# Fitting a minibinder to a viral 8-oxo-dGTP diphosphatase

A phenylalanine ring, flanked along its strand by a cysteine and, two places on, a leucine, was the landmark of this site. The target was an 8-oxo-dGTP diphosphatase from a viral metagenome, possibly one domain of a longer protein, and the binder was an 83-residue helical miniprotein.

Target sequence: MEKTHVACGIMVNNNGHVLMGRRSDKGSYPGIWEFPGGKQEEGETIEECLKREWKEELNLDIHICFELCTTEYSSTVCHFIVGKIEDMGSMQINVHECVGFYELDDIYDLQLFDGDEKIVDMLKYVTR

Starting binder: MKSQVESYLEEIDDEFIDVLANILKNLDKAPEFDEALLRVGRVLVKRGGDRIETAKELLEKVEATGEKPEEAKELKELIKAAQ

In silico complex, binder last:
Amino acid sequence: MEKTHVACGIMVNNNGHVLMGRRSDKGSYPGIWEFPGGKQEEGETIEECLKREWKEELNLDIHICFELCTTEYSSTVCHFIVGKIEDMGSMQINVHECVGFYELDDIYDLQLFDGDEKIVDMLKYVTR
Amino acid sequence: MKSQVESYLEEIDDEFIDVLANILKNLDKAPEFDEALLRVGRVLVKRGGDRIETAKELLEKVEATGEKPEEAKELKELIKAAQ
């Protein structure tokens, strides 16, 4: 298989808010808000990928709880994984312009990748 | 040692297990959620109290898919033993 696998982290806090990151102006898709993550590398599971990406991008250790869904576009498979940040005390924003915890209704006001609003829709069914 | 999803769920605090349980109990039933429902359900039973009723709700979703009957039976026995 020549598919590219991407891990996307849905990290939820004790209030049910989700950490979103705004992409920097230096790379592709500047200013777009995302569920932080990145491409799976050889020799790692998708869970290991997500942990590595969150450590690299935010200096955060995370607990993975479950995979919410996958999406596929062209040869890319995105895995959306629900989890929790272990400890916020060491956070460093290494690649994003900024990050923040957003309640689900407020995420719709952010400029998202096309299709990511469907992920928010799925999560919103649980919050009512 | 590599982390396991199961051990992490046992370590999370009561407030977060309740957030997870609320997410899971309100999702549409589907076989891909059965494992998460069972894992969170077992943690809820260990925590006890009102969380046992929430564990019963998660169990109902697993039973509704019919895809993990032995694991559902095991959770049902844990719930029974905790009451």

Every structure and outcome here was computed, with no affinity measurements behind it.

At the start, binder Leu24, Leu27 and Ala36 surrounded the landmark, target Phe66. Binder Val5, Phe16 and Leu20 met target Cys65, while binder Leu27 and Phe33 reached target Leu68. A script chose each candidate's swaps, always in the binder and always starting from the best design so far.

## Val5→Met/Ile23→Glu

This candidate ranked far lower than the start. Val5, in the first helix, had rested against target Cys65, and Ile23, in the second, had grazed target Phe66. The variant had no reliable placement on the target, leaving no new contacts to read. A longer methionine could have crowded the cysteine, or glutamate could have been costly to strip of water beside an aromatic ring.

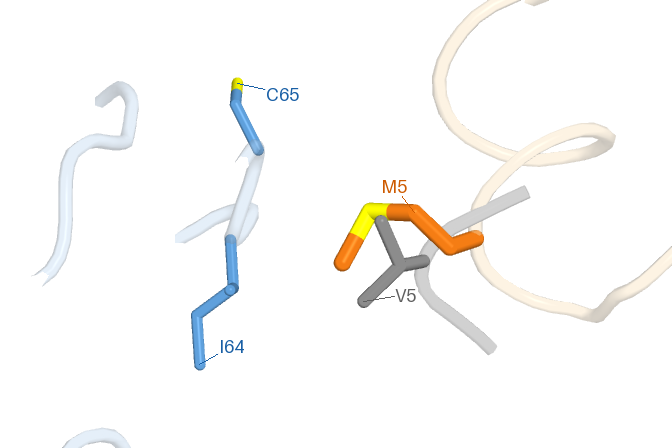
Val5→Met, overlaid on the earlier pose near target Ile64 and Cys65, with the old side chain gray, the new one orange and target residues blue. In every panel, a dashed line is a polar contact in that particular model; the text goes by what most predictions agree on, which may be fewer bonds.

## Val5→Lys/Tyr8→Ile/Leu24→Phe

Binding was predicted to be much weaker. The original side chains had touched target Cys65, His63 and Phe66, respectively. Adding a charge, removing a ring and enlarging a leucine could each have spoiled the fit, and no dependable complex emerged to separate them.

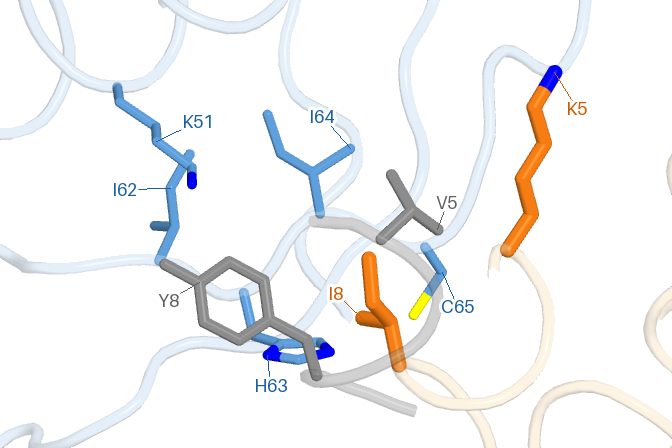
Tyr8→Ile and Val5→Lys near target His63, Ile64 and Cys65.

## Lys2→Arg/Leu20→Tyr/Ile23→Leu

These swaps were computed to be strongly unfavorable, and the binder's position became uncertain. Lys2 had made no lasting target contact. Leu20 had lain against target Cys65, where tyrosine may have been too bulky, although the change in branching at position 23, near target Phe66, could also have mattered.

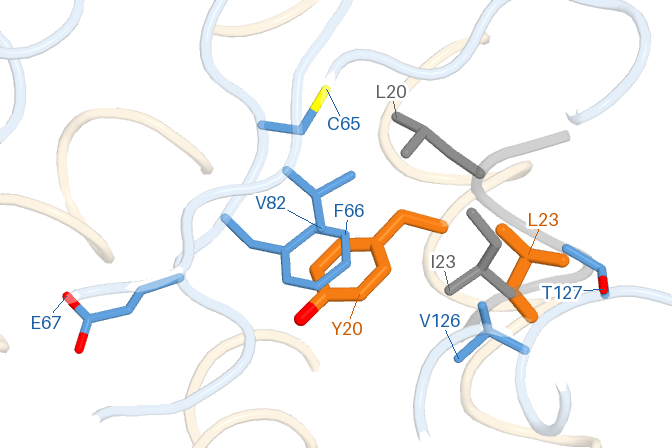
Leu20→Tyr and Ile23→Leu near target Cys65, Phe66 and Val126.

## Lys2→Tyr/Asp13→Leu/Asn22→Trp

The candidate ranked much worse, with no convincing docking. Loop residue Asp13 had only brushed target Asn14 and Lys84, and neither Lys2 nor Asn22 had a regular partner. Those contacts did not explain so large a drop, though all three swaps traded polar side chains for greasier ones.

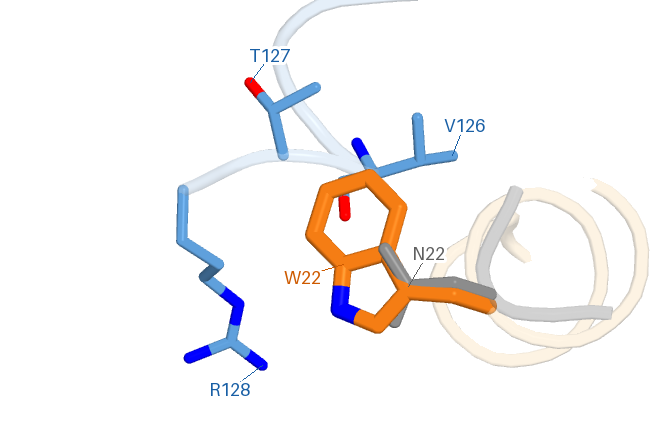
Asn22→Trp, overlaid on the earlier pose beside target Val126, Thr127 and Arg128.

## Leu20→Ala/Asn22→Asp/Ile23→Arg

This set was predicted to impair binding severely, and the binder found no clear seat. Alanine removed most of the side chain that had met target Cys65, while the other swaps added charges to the same helix, one near target Phe66. Lost hydrophobic surface was a plausible cause.

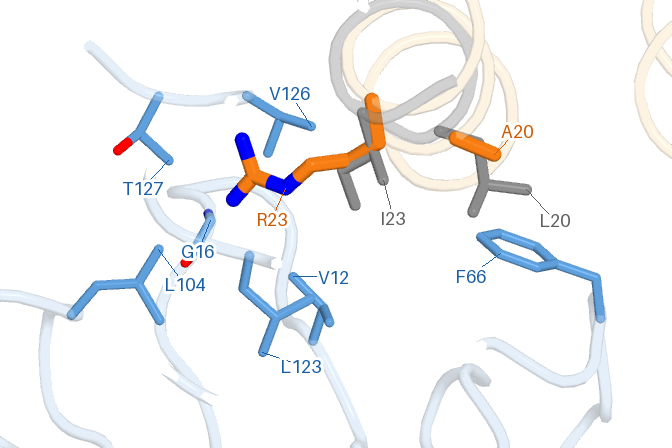
Ile23→Arg and Leu20→Ala, overlaid on the earlier pose near target Val12, Phe66 and Val126.

## Val19→Leu/Phe33→Tyr

The pair ranked far higher and was carried forward as the best design so far. In the third helix, Tyr33 kept phenylalanine's contact with target Leu68 and added a hydrogen bond to that residue's backbone. A tyrosine hydroxyl can satisfy an exposed backbone group at a strand's edge while its ring stays against nonpolar neighbors. Val19 had touched target Asn14 and Gly16, whereas Leu19 just skimmed target Thr127.

Elsewhere, binder Tyr8 gained packing and a hydrogen bond with target Glu86, binder Asp13 formed a salt bridge with target Lys84, and binder Glu15 left target Asn14. This suggested that the whole binder had settled differently, and neither swap could be credited alone.

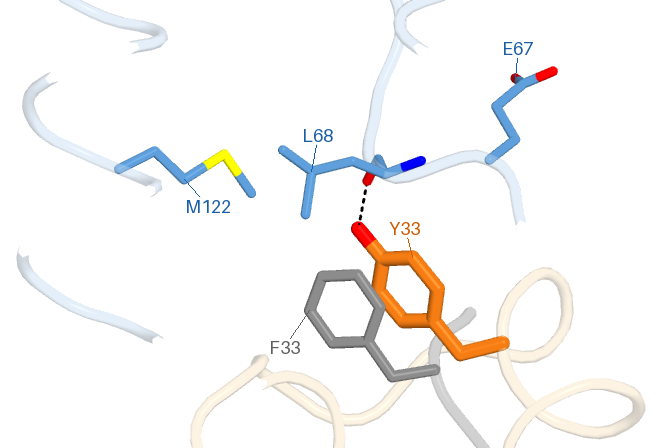
Phe33→Tyr beside target Glu67, Leu68 and Met122.

## Gln4→Glu/Tyr8→Phe/Leu37→Val

This candidate ranked lower than the best design so far. Phe8 still met target His63 and also touched target Lys84, but the hydrogen bond and packing with target Glu86 were gone. The missing hydroxyl offered the simplest explanation. Position 4 stayed in slight contact with target Lys51, and position 37 had no consistent target partner before or after.

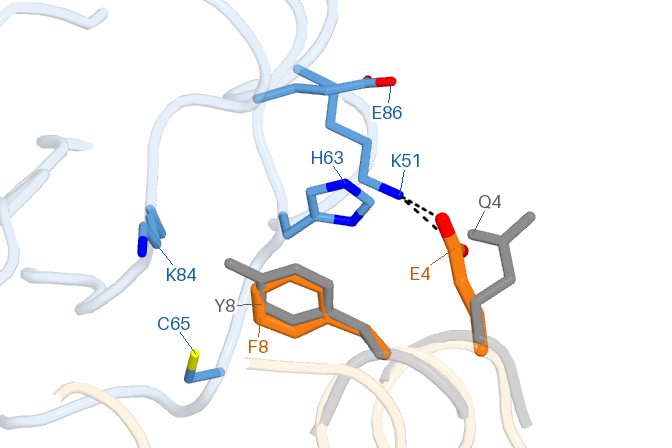
Tyr8→Phe and Gln4→Glu with target Lys51, His63, Lys84 and Glu86.

## Leu19→Asn/Leu24→Phe

Much weaker binding was predicted, without a trustworthy pose. Leu19 had been at the fringe, by target Thr127, while Leu24 had pressed directly on target Phe66. A rigid ring might not have fitted the leucine's space, and asparagine, which suits helices poorly, might have unsettled the second helix.

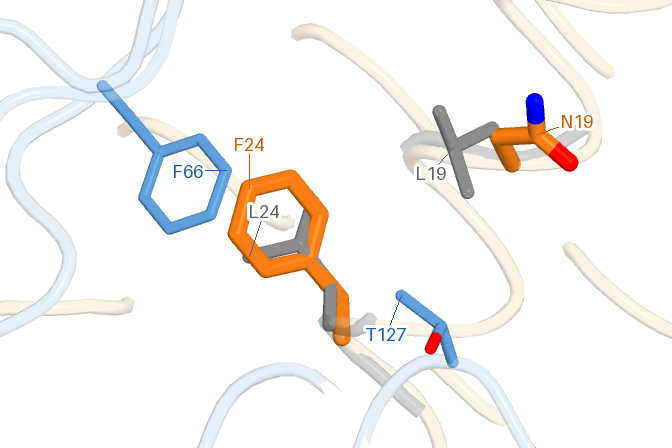
Leu24→Phe and Leu19→Asn, overlaid on the earlier pose near target Phe66 and Thr127.

## Tyr8→Phe/Leu37→Val

The result ranked far worse, and its placement was unresolved. The hydroxyl that had bonded to target Glu86 was again removed, though the valine could also have disturbed the third helix. The same swaps had done less harm alongside Gln4→Glu. Attraction to target Lys51 might have helped there, but so faint a contact hardly accounted for the difference.

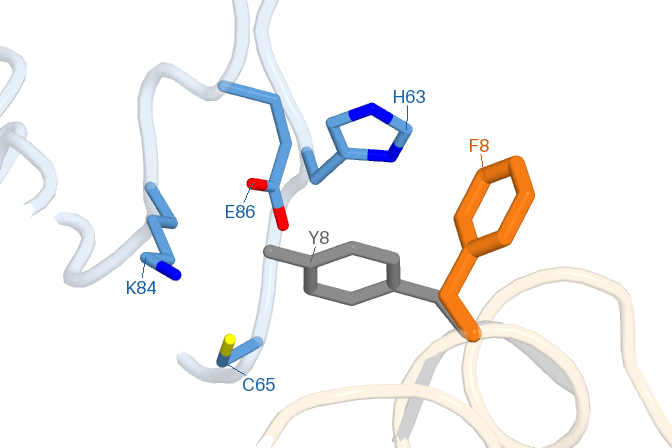
Tyr8→Phe, overlaid on the earlier pose near target His63, Lys84 and Glu86.

## Ile12→Ala/Ala64→Glu/Glu67→Lys

These swaps were predicted to improve binding, and the candidate became the best design so far. Loop residue Ile12 had grazed target Glu86, and alanine gave up that contact. Position 64, in the fourth helix, and position 67, in a loop, had no stable target contacts in either form. The salt bridge from binder Asp13 to target Lys84 disappeared, as did the packing of binder Tyr33 against target Leu68, although its backbone hydrogen bond remained.

The contacts did not explain the gain, which may have arisen within the binder's own fold.

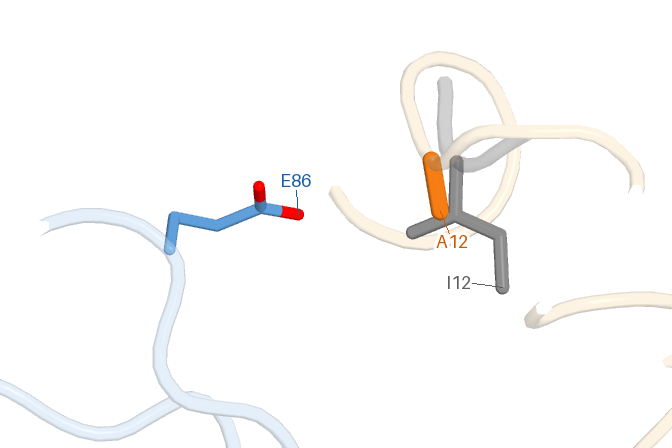
Ile12→Ala near target Glu86.

## Leu24→Ile/Leu27→His/Tyr33→Phe

The candidate ranked much lower and had no well-defined pose. All three original residues had touched target Phe66, and loop residue Leu27 had also reached target Leu68 and Val126. Histidine brought polarity to that greasy patch, isoleucine changed the shape at position 24, and phenylalanine could not hydrogen-bond to the target Leu68 backbone. Any of these might have contributed.

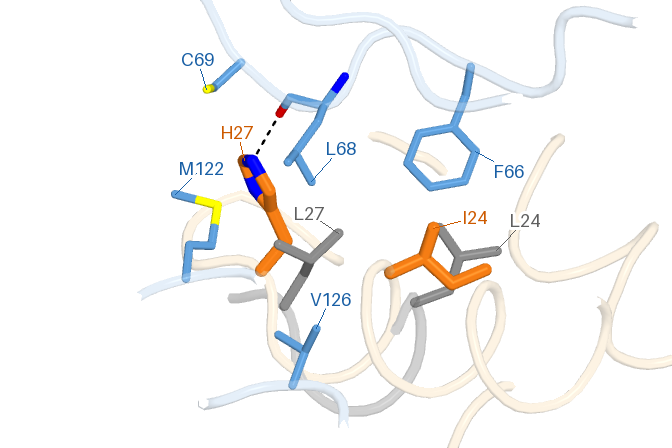
Leu27→His and Leu24→Ile near target Phe66, Leu68 and Val126.

## Tyr8→Trp/Phe16→Tyr/Leu24→Phe

This combination was computed to be highly unfavorable, with no credible complex. Tyr8 had lain against target His63, Lys84 and Glu86, Phe16 against target Val12, Cys65 and Lys84, and Leu24 against target Phe66. Every swap added bulk, so crowding seemed likely.

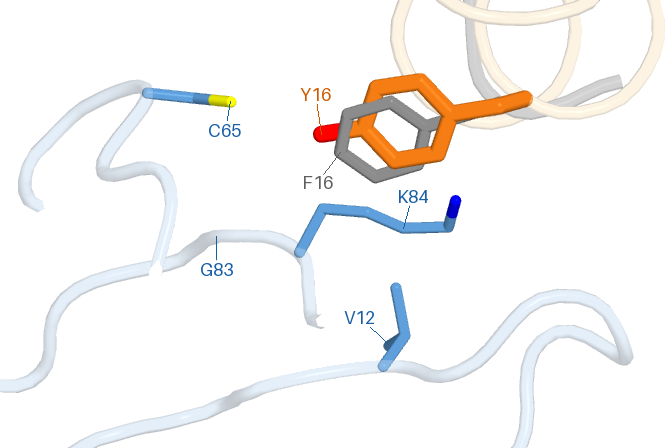
Phe16→Tyr, overlaid on the earlier pose among target Val12, Cys65, Gly83 and Lys84.

## Phe16→Leu/Leu19→Tyr/Leu20→Ile

Predicted binding weakened sharply, and the docking was ambiguous. Phe16 and Leu20, a helical turn apart, had shared target Cys65, with Leu20 also touching target Phe66. Their replacements stayed hydrophobic, hinting that shape mattered too, although the large new ring at the fringe position 19 clouded that reading.

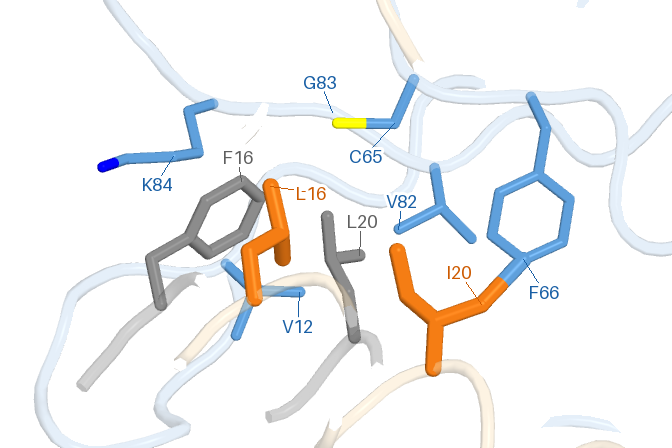
Phe16→Leu and Leu20→Ile near target Val12, Cys65 and Phe66.

## Ala12→Ile/Phe16→Lys

The pair ranked far worse and lacked a reliable orientation. Ala12 had no persistent target contact, and isoleucine there had been compatible with earlier poses. Suspicion therefore fell mainly on Lys16, which put a positive charge where a ring had met target Val12 and Cys65, close to the like charge of target Lys84.

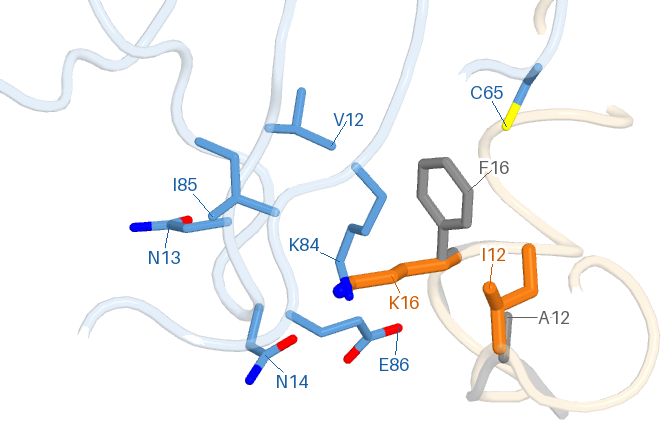
Phe16→Lys and Ala12→Ile, overlaid on the earlier pose near target Val12, Cys65, Lys84 and Glu86.

## Phe16→Leu/Leu24→Met/Leu27→Ala

A large loss of binding was predicted, and no clear arrangement emerged. Leucine offered less surface to target Val12 and Cys65, and alanine was probably too short to span target Phe66, Leu68 and Val126. Methionine added flexibility beside target Phe66, so both hydrophobic patches may have loosened together.

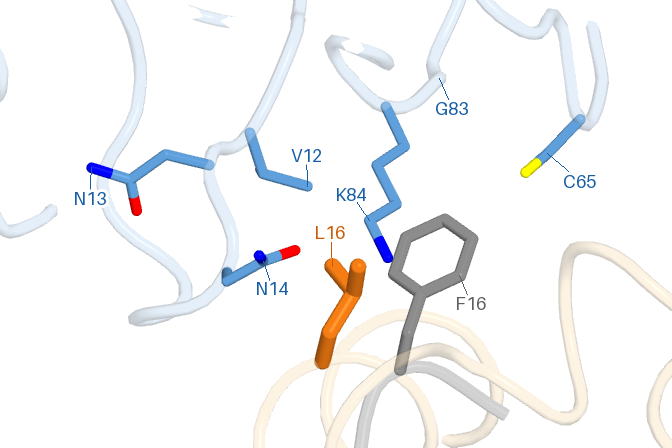
Phe16→Leu near target Val12, Cys65 and Lys84.

## Phe16→Leu/Leu19→Val

This candidate also ranked far lower, with its placement in doubt. Leu19 had scarcely reached target Thr127, and valine had occupied that position in the starting complex. That pointed toward the loss of the Phe16 ring from target Val12, Cys65 and Lys84, though reversing an earlier retained swap could have cost something too.

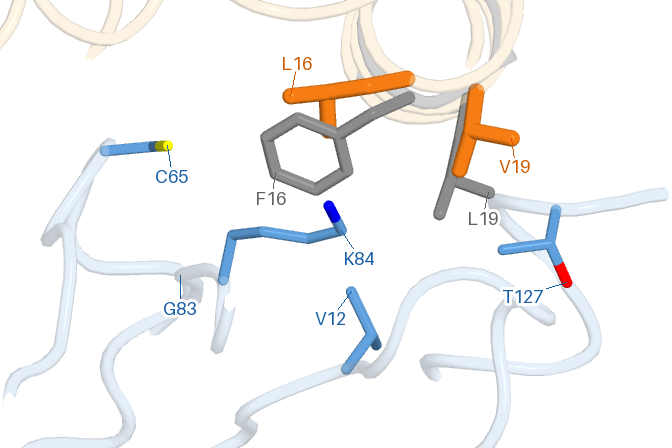
Phe16→Leu and Leu19→Val, overlaid on the earlier pose near target Val12, Cys65 and Thr127.

## Tyr8→Leu/Leu27→Pro/Leu37→Arg

The swaps were computed to be very unfavorable, leaving no dependable pose. Leu8 could not reproduce tyrosine's hydrogen bond to target Glu86. Proline restricted the loop backbone and removed the leucine that had covered target Phe66, Leu68 and Val126. Leu37 had not engaged the target, but a charge there might have disturbed the binder's fold.

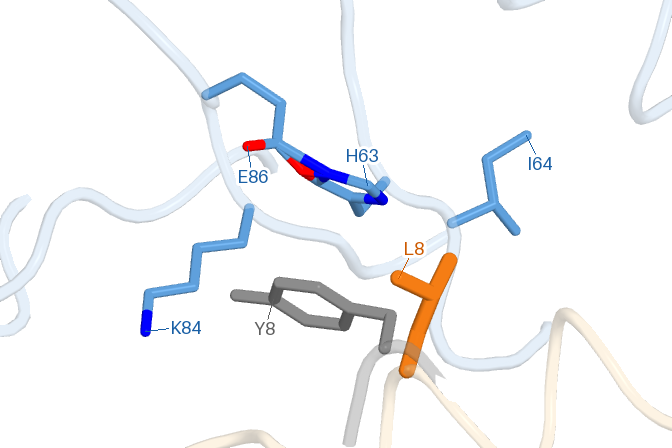
Tyr8→Leu near target His63, Lys84 and Glu86.

## Leu9→Asp/Asn26→Gln/Tyr33→Arg

The variant was predicted to bind far more weakly and could not be placed with confidence. Asn26 had nestled against target Val126 and hydrogen-bonded to its backbone, a geometry the longer glutamine might have missed. Arginine replaced the ring that had met target Phe66 and bonded to the target Leu68 backbone. Aspartate put a charge where Leu9 had lightly touched target Cys65.

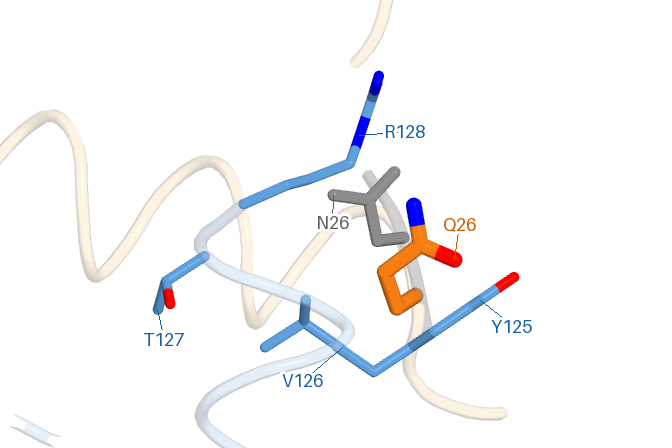
Asn26→Gln beside target Tyr125, Val126 and Thr127.

## Phe16→Tyr/Asn22→Gln/Ile23→Leu

These swaps ranked much worse, again without a settled pose. In the best design so far, Asn22 had hydrogen-bonded to the backbone of target Thr127 and Arg128, and Ile23 had rested on target Val126 and Thr127. Altered length and branching may have upset that fit, while Tyr16 brought a hydroxyl toward target Val12 and Cys65. Chemically conservative swaps could evidently add up to a large predicted loss.

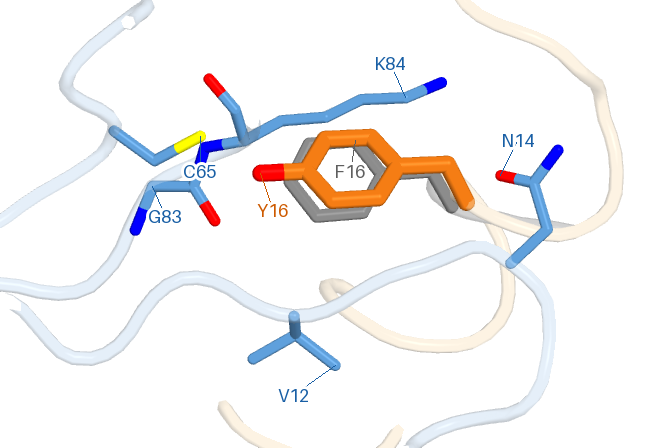
Phe16→Tyr near target Val12, Cys65, Gly83 and Lys84.

## The final design and what the target wanted

The overall best carried Ile12→Ala/Val19→Leu/Phe33→Tyr/Ala64→Glu/Glu67→Lys. It ranked far higher than the start, and its interface was modelled with confidence.

Final binder: MKSQVESYLEEADDEFIDLLANILKNLDKAPEYDEALLRVGRVLVKRGGDRIETAKELLEKVEETGKKPEEAKELKELIKAAQ

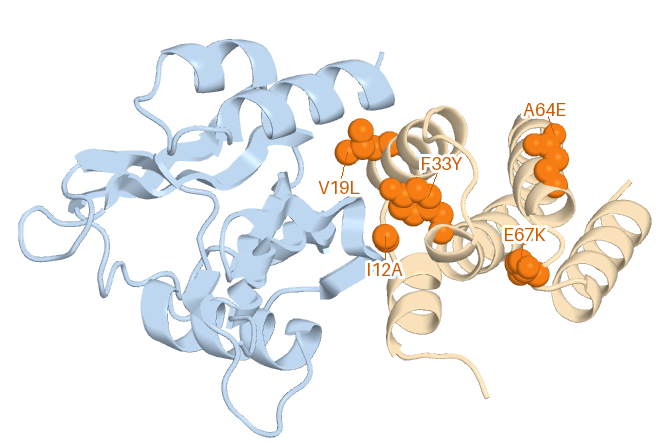
The final complex, with the target pale blue, the binder pale orange and side chains that differ from the start as orange spheres.

The predictions favored a closely fitted hydrophobic center. Binder Phe16 supplied a plain aromatic ring against target Val12, Cys65 and Lys84, with Val5 and Leu20 also meeting target Cys65. Binder Leu20, Leu24, Leu27, Tyr33 and the small Ala36 enclosed target Phe66, while Ile23 and Leu27 extended the nonpolar surface to target Val126.

Around that center, they favored well-placed hydrogen bonds: binder Tyr8 to target Glu86, Tyr33 to the target Leu68 backbone, and the short amides of Asn22 and Asn26 to the backbone at the target's C-terminal end. The salt bridge to target Lys84 appeared dispensable.

The predictions disfavored candidates that put charges into the hydrophobic center, removed either tyrosine hydroxyl, lengthened the asparagines, or altered the size or branching of binder residues 16, 20, 23, 24 and 27. Because swaps always came in groups, these preferences remained inferences about individual positions.